Editing a minibinder against an HPP family protein

The target was an HPP family protein from Alteromonadaceae.

Target sequence: MTMQFVKDIMTTEVKYLTTDSNLLDAHNLTRDSGIRHIPILDADTLCYKGLLSQKAMVAKVFSIVSTYGTASLERREKKVLLTEVMSTDNPTASANDDLKVAAEHFINKRFGSLPVLDDENKLIGIISSSDFVSLALDFLLAQDKLA

Starting binder sequence: QRRRRLSTRQFYFLLFLFRYFFGMPPSPELVLKALEAWLELTDEEQDEADDILYEFEDFFGGSSSSSFSSFSESDFESLEDFIREYL

Predicted structure:
């Protein structure tokens, strides 16, 4: 297998939420799946709209708690649409982007995800630092077999 | 040598992150302590705590098929002991 492009290592079974989803939905998805950067798609078209980060979720939670206290947190999370807290200007990638260029995004941003979009702005994958760790392991294992 | 030592504020912030994202819901007391800590932490200090959270994700979540929804109180006590290693 040739490892040259984003599509060669990206995760294709991507968990996402939509513009109809709320902050409690995001919280539950992180608990159920362990992901902390969630792609947000348009509820009607499923085109990519933005990325919800852990930092954005935490900032909103603390804003709610500062205003209303802790007792109503879950109820208040249900009222926060993800469009209110997501980033719309995060970087994205294409399937045929060079892996070396994609890796540069993660060198200075130790944690994060790079949504992979097609020409119709549909989400076709996601690539993260862990994908590069897996690539490195595959390379090391392949070297052992050549011995 | 052990990893970079965390302040008490960073400890409570990190413990909140673990419970909120991966464990059982944090107690009201922990939420308030974490909020107080978050208000005083610089972005850099928050990033240091976040680094540990990502290490936890790699250590405990990478190959496991189970979600953190099966995370018990005894598992969380072990998590707290793990985090305390950084104090």
């Amino acid at each position: 297998m040739t490892m040259q492009f984003v599509k060669d290592i990206m995760t294709t079974e991507v968990k996402y939420l939509t513009t109809d989803s709320n902050l409690l939905d995001a919280h539950n998805l992180t608990r159920d799946s362990g992901i902390r950067h969630i792609p947000i798609l348009d509820a009607d078209t499923l085109c990519y709209k933005g990325l919800l980060s852990q930092k954005a979720m935490v900032a909103k939670v603390f804003s709610i708690v500062s205003t209303y206290g802790t007792a109503s947190l879950e109820r208040r999370e249900k009222k926060v649409l993800l469009t209110e807290v997501m980033s719309t200007d995060n970087p994205t990638a294409s399937a045929n982007d060079d892996l070396k260029v994609a890796a540069e995004h993660f060198i200075n941003k130790r944690f994060g995800s790079l949504p992979v979009l097609d020409d119709e702005n549909k989400l076709i994958g996601i690539i993260s630092s862990s994908d590069f760790v897996s690539l490195a392991l595959d390379f090391l294992l392949a070297q052992d077999k050549l011995a | 040598q052990r990893r970079r030592r965390l302040s008490t504020r960073q400890f409570y912030f990190l413990l909140f992150l673990f419970r909120y994202f991966f464990g059982m819901p944090p107690s009201p007391e922990l939420v308030l302590k974490a909020l107080e800590a978050w208000l005083e932490l610089t972005d850099e200090e928050q990033d240091e705590a976040d680094d540990i959270l990502y290490e936890f994700e790699d250590f405990f979540g990478g190959s496991s098929s189970s979600s953190f929804s099966s995370f018990s109180e005894s598992d969380f006590e072990s998590l707290e002991d793990f985090i305390r290693e950084y104090l």

Every structure and binding outcome here was computed, and none was measured.

We begin with L35V, in the binder's second helix. With that swap, the binder ended up far weaker in prediction than the starting design, our first baseline. Leu35 had rested against the target's Phe62 and Val65, and with valine the complex could not be placed reliably. Valine is shorter and less comfortable in a helix, but there were no dependable new contacts to explain so large a drop. The edit was discarded.

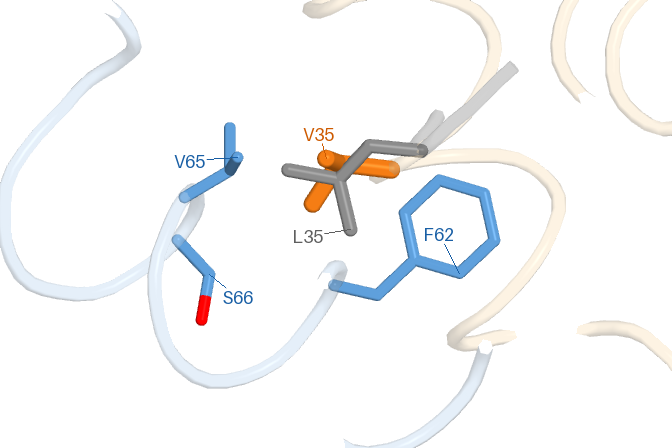
L35V beside target Phe62, Val65 and Ser66, with the old side chain in gray, the new one in orange and target residues in blue. The close-ups each come from a single predicted structure, whose polar contacts are dashed; some don't hold up in repeat predictions, and the text doesn't count them.

What Y54F produced, in the third helix, was essentially unaltered predicted binding. Tyr54 had lain against the target's Phe111, while the phenylalanine leaned on the target's Arg36. The hydroxyl seemed dispensable in this setting, but removing it gained nothing, and tyrosine stayed.

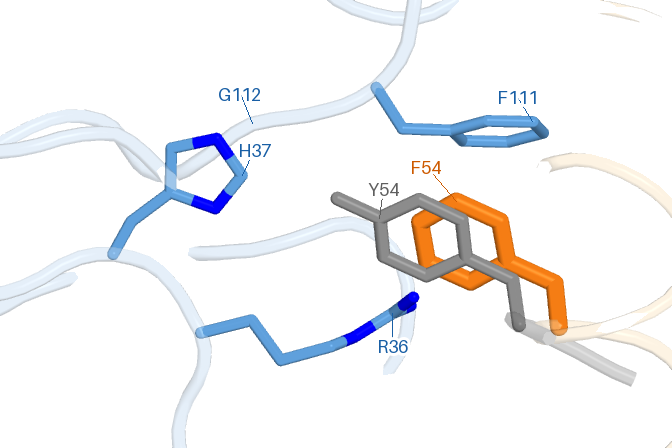
Y54F with target Arg36, His37, Phe111 and Gly112.

The variant combining L35V, L53Y and G61M was predicted to bind far worse. Val35 touched the target's Phe62, Val65 and Ser66. In the third helix, position 53 moved from target Arg36 to Gln54, and position 61 found no lasting partner as either glycine or methionine. The binder's Val31 also let go of target Val65. L35V had already been costly alone and may have contributed, but the other edits were not tested separately. None was kept.

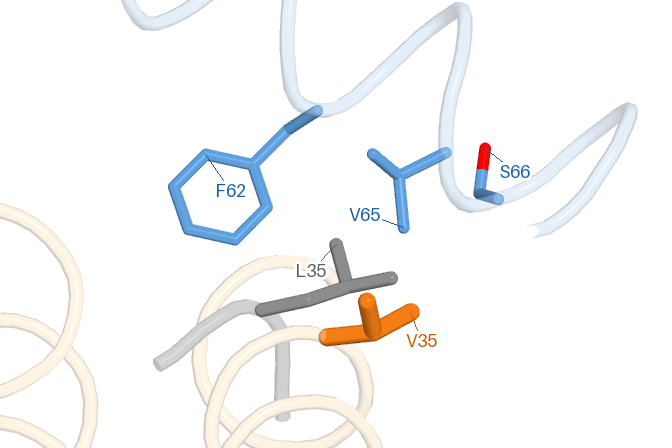
The L35V edit of this variant, with target Phe62, Val65 and Ser66.

Against the baseline, S65G left predicted affinity about where it was. This binder loop position had no steady contact with the target before or after, so the extra flexibility of glycine presumably mattered little to the interface. Serine remained.

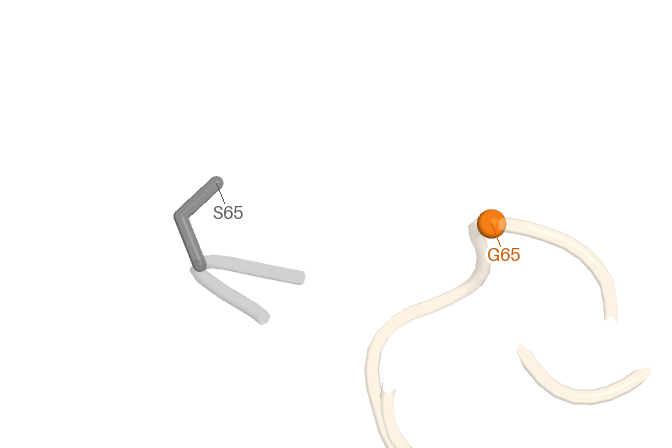
S65G, with the old binder laid onto the new pose and no target residue near enough to draw.

Swapping in D50F, in the third helix, gave a stronger predicted binder. Asp50 had made a hydrogen bond to the target's Gln54, whereas the phenylalanine packed against both Gln54 and Lys55. Elsewhere, the binder's Phe13 and Trp38 reached target Val58 and its Asp43 formed a salt bridge with target Lys55, although a few other contacts slipped away.

Notice that glutamine and lysine, for all their polar tips, have hydrocarbon stems on which a ring can lie. Covering those stems was plausibly worth more than the old hydrogen bond. This variant became the baseline.

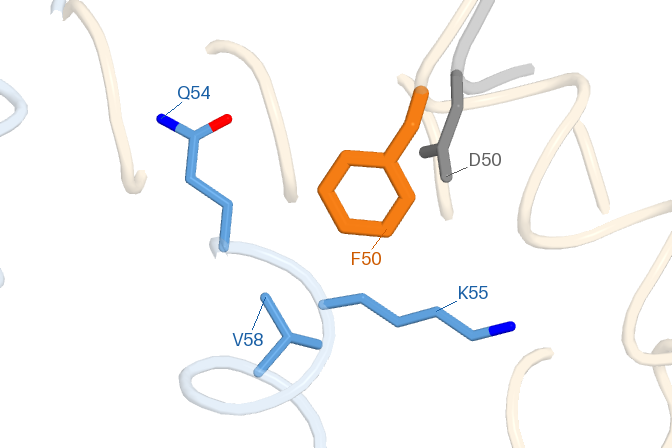
D50F with target Gln54, Lys55 and Val58.

What F22E, F50E and E57S produced together was far weaker modelled binding. Phe22, in the first helix, had only grazed the target's Arg31, but Phe50 had covered target Gln54 and Lys55, and Glu57, in the third helix, had paired with target Arg36. No trustworthy bound arrangement emerged. Losing both the ring at 50 and the salt bridge is a reasonable explanation, though the blame cannot be divided. The baseline stood.

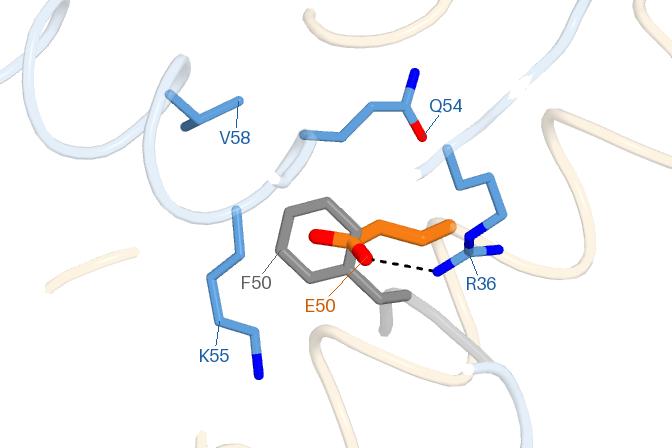
F50E with target Arg36, Gln54, Lys55 and Val58.

The Y20T, A34W and W38L variant bound far worse, according to the prediction. Tyr20, in the first helix, had packed against the target's His27 and Val61, with a backbone hydrogen bond to His27 and another hydrogen bond to target Glu77. In the second helix, Ala34 had touched target Phe62, and Trp38 had spanned target Lys55, Val58, Ala59 and Phe62. The variant could not be docked with confidence. Shrinking two large aromatics may have left gaps, and tryptophan at 34 may have crowded Phe62. All three edits were dropped.

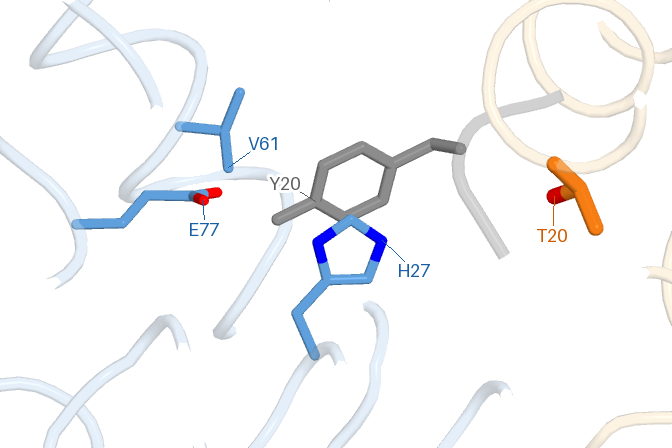
Y20T, with the variant laid onto the earlier design's pose beside target His27, Val61 and Glu77.

Relative to the baseline, Y20L, L35N and W38M sharply lowered predicted affinity. Again the binder's position was too uncertain to read new contacts. Leucine and methionine are hydrophobic, but neither offers a flat ring, and leucine cannot reproduce tyrosine's side-chain hydrogen bonding. Asparagine also put a polar group where Leu35 had met target Phe62. Any of these could have mattered, and none went forward.

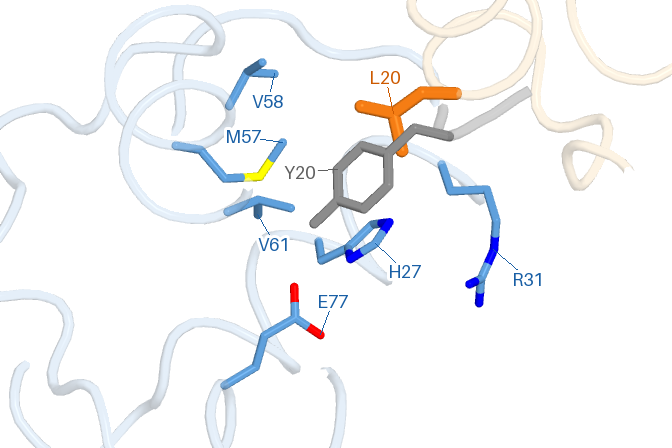
Y20L among target residues including His27, Val61 and Glu77.

With F21L, W38V and E55W swapped in, the binder ended up weaker in the model. Phe21, in the first helix, had nestled among the target's Thr30, Gln54, Met57 and Val58, and leucine reached only Gln54. Val38 kept only target Phe62. In the third helix, Glu55 had formed a salt bridge with target Arg110, while tryptophan found nothing steady to hold. The binder's Asp43 and Gln46 also lost target Lys55. The interface had thinned in several places, which probably explains the decline, and the variant was set aside.

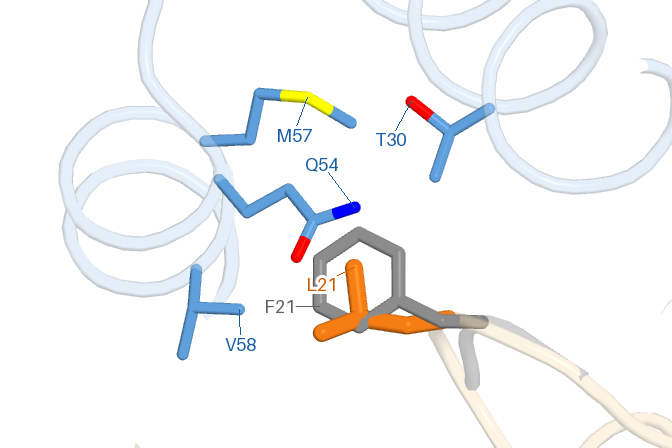
F21L with target Thr30, Gln54, Met57 and Val58.

What W38Y produced was much the same computed binding. Tyrosine held on to the target's Ala59 and Phe62 but gave up Lys55 and Val58, and the binder's Gln46 lost its hydrogen bond to that lysine. A smaller aromatic ring was apparently enough here, so a lost contact need not carry a noticeable cost. The baseline kept tryptophan.

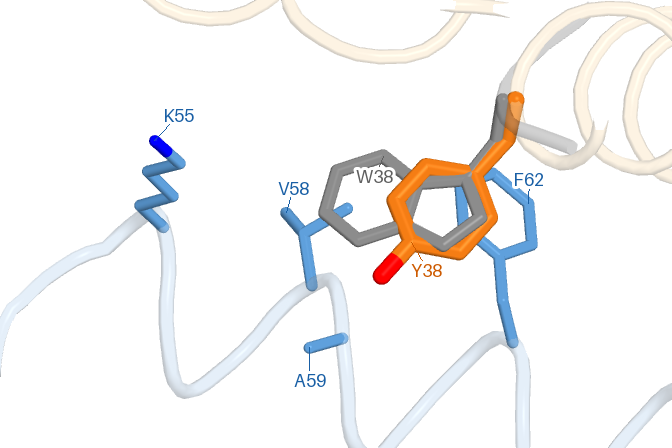
W38Y with target Lys55, Val58, Ala59 and Phe62.

The F21Y, L35V and D58E variant was expected to bind far worse. Tyr21 gained a hydrogen bond to the target's His27 and touched Arg31, but left Met57. Its binder neighbour Tyr20 shifted its backbone hydrogen bond from target His27 to Arg31 and lost Val61. Val35 touched target Phe62 and Val65, while Glu58, in the third helix, lost the aspartate's salt bridge to target Arg36. Perhaps the added hydroxyl nudged the first helix out of place, but either companion edit could also have been responsible. Nothing was retained.

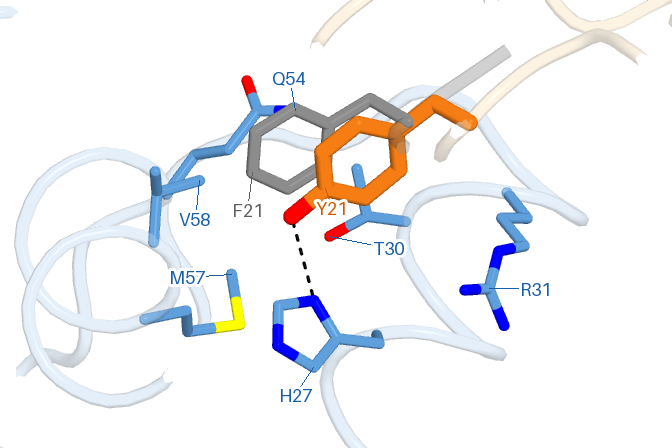
F21Y with target His27, Thr30, Arg31, Gln54, Met57 and Val58.

Compared with the baseline, L17H, L53W and E55R lowered modelled affinity. Leu17, in the first helix, had only brushed target Val58, and histidine made a hydrogen bond to target Gln54. Position 53 went from a glancing contact with Gln54 to none that lasted. Arg55 lay against target Phe111, but the salt bridge to target Arg110 was gone. Reversing a charge near that arginine is a likely cost, though it was not isolated. The edits were dropped.

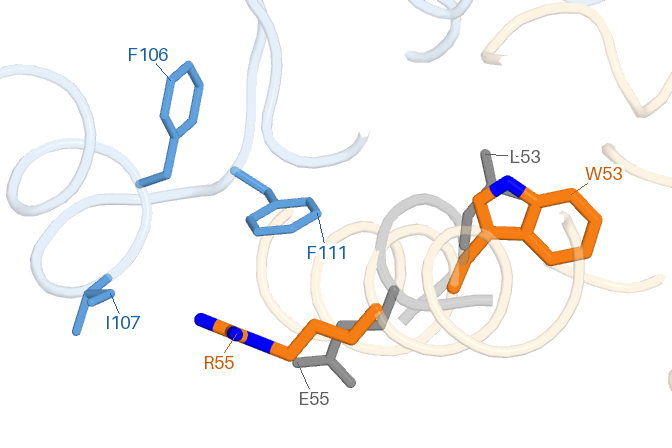
E55R and L53W, with the old binder laid onto the new pose beside target Phe106, Ile107 and Phe111.

Swapping in F21G, V31H and E57D left a far weaker predicted binder. Glycine had no side chain to fill the site of Phe21 and merely skimmed the target. In the second helix, Val31 had touched target Val65 and Thr70, and histidine kept only Thr70, which the binder's Pro28 and Leu32 no longer reached. Asp57 preserved the salt bridge to target Arg36, so lost packing seems the likelier cause. The baseline was unchanged.

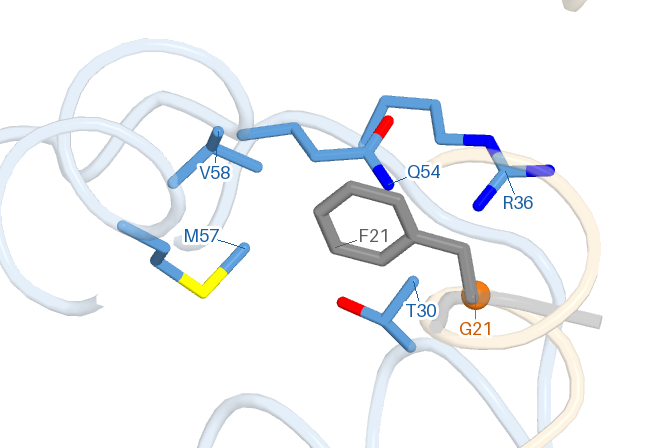
F21G with target Thr30, Arg36, Gln54, Met57 and Val58.

What V31I, L53Y and F68P produced was tighter predicted binding. Ile31 met the target's Val65 and Thr70 just as valine had, and Tyr53, like leucine, hardly reached target Gln54. The clearest change lay in a binder loop. Phe68 had made no steady contact, but Pro68 settled against the target's Arg31 and Gly34, and the adjacent Ser69 formed a backbone-to-backbone hydrogen bond with that arginine.

Proline restricts the backbone and may have held the loop in a useful shape, while isoleucine may have filled its site a little better. Contacts along the third helix shifted too, and no single edit can claim the gain. All three joined D50F in the new baseline.

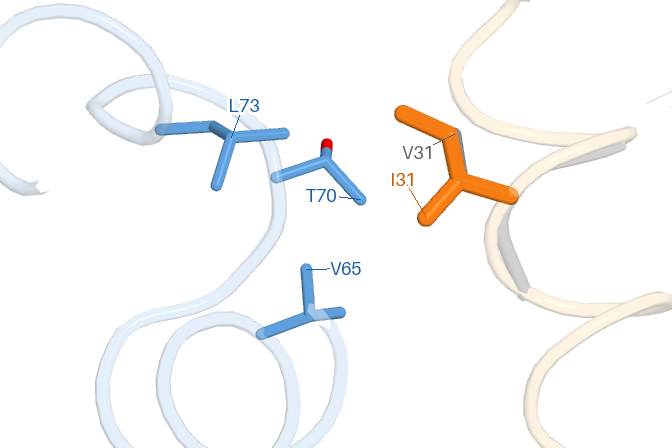
V31I with target Val65, Thr70 and Leu73.

The P28E, Y54F and E57Q variant was predicted to bind worse. Glu28, in the second helix, kept proline's contact with target Thr70 and added a hydrogen bond. Phe54 still lay against target Arg36 and Phe111, losing a hydrogen bond to Gln54 and gaining a backbone one to Arg36. Gln57 replaced the salt bridge with neutral hydrogen bonds to target Arg36 and the backbone of Gly34. The binder's Asp43 also lost its salt bridge, and Pro68 left target Arg31. Weaker charge pairing is one plausible reading, and the variant was not adopted.

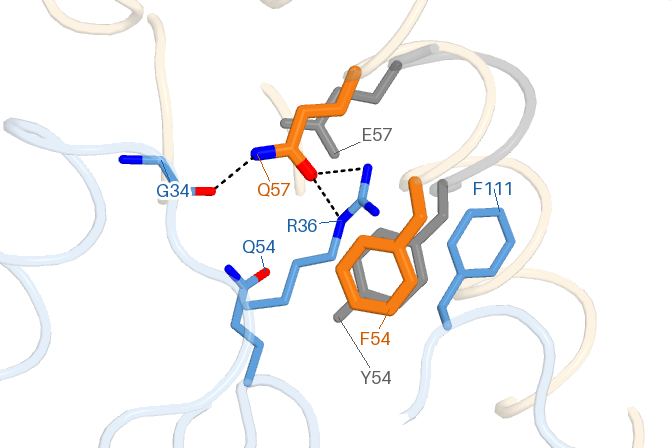
Y54F and E57Q with target Gly34, Arg36, Gln54 and Phe111.

On this baseline, L35V kept predicted affinity roughly level. Leucine had touched the target's Phe62, and valine touched both Phe62 and Val65. Recall that the same edit had been very damaging in the starting design. The local contacts do not explain the difference, though an interface better supported elsewhere may have been more forgiving. Leucine stayed.

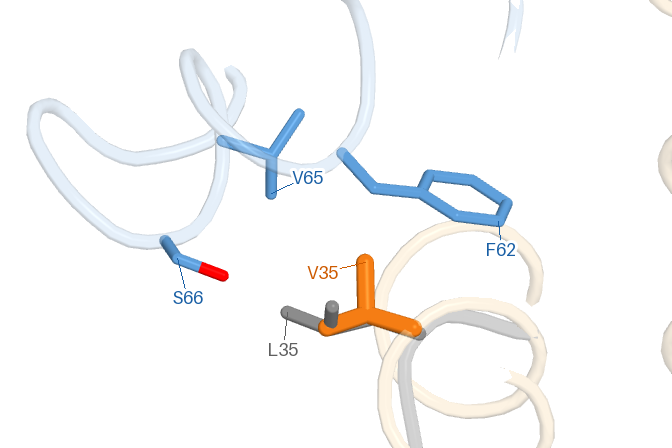
L35V alongside target Phe62, Val65 and Ser66.

With P28E swapped in alone, the design was modelled to bind much like the baseline. Glutamate again kept the contact with target Thr70 and added a hydrogen bond, perhaps one that did little more than replace bonds to water. This suggests that the earlier loss with P28E, Y54F and E57Q involved the other two edits. Since Y54F had been neutral, admittedly in the starting design, suspicion falls mainly on E57Q. Proline was retained.

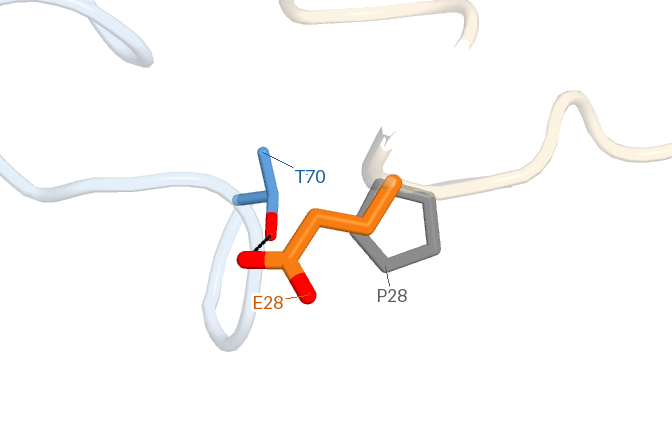
P28E with target Thr70.

The best design overall therefore carried V31I, D50F, L53Y and F68P. It was predicted to bind far better than the starting design, with a confidently modelled interface.

Final binder sequence: QRRRRLSTRQFYFLLFLFRYFFGMPPSPELILKALEAWLELTDEEQDEAFDIYYEFEDFFGGSSSSSPSSFSESDFESLEDFIREYL

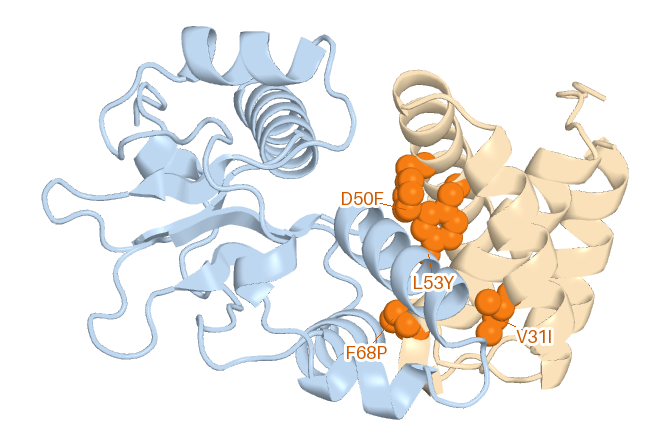
The whole final complex, with the target in pale blue, the binder in pale orange and the side chains that differ from the start as orange spheres.

So what does this target want from a binder? The predictions favor aromatic side chains over its helical surface around Met57, Val58, Val61 and Phe62. The binder supplied Phe13, Phe16, Tyr20, Phe21 and Trp38, with tyrosine an acceptable substitute at 38. They favor phenylalanine over aspartate at binder position 50, against target Gln54 and Lys55, which was the only gain traced to a single edit. Aliphatic side chains at binder positions 31, 34 and 35 completed the packing around target Phe62, Val65 and Thr70.

Around that core, the predictions favor acidic binder residues facing the target's positive charges: Asp43 and Asp47 for Lys55, Glu55 for Arg110, and Glu57 and Asp58 for Arg36. An aromatic ring at binder position 54 suited target Arg36 and Phe111, and a proline at binder position 68 may help by bringing the loop against target Arg31 and Gly34.

They argue against stripping the rings from binder positions 20, 21, 38 and 50, and against removing or reversing the charges that face the target's arginines, although those warnings come from combined edits. Valine at binder position 35 also calls for care, because its predicted cost depended on the rest of the design.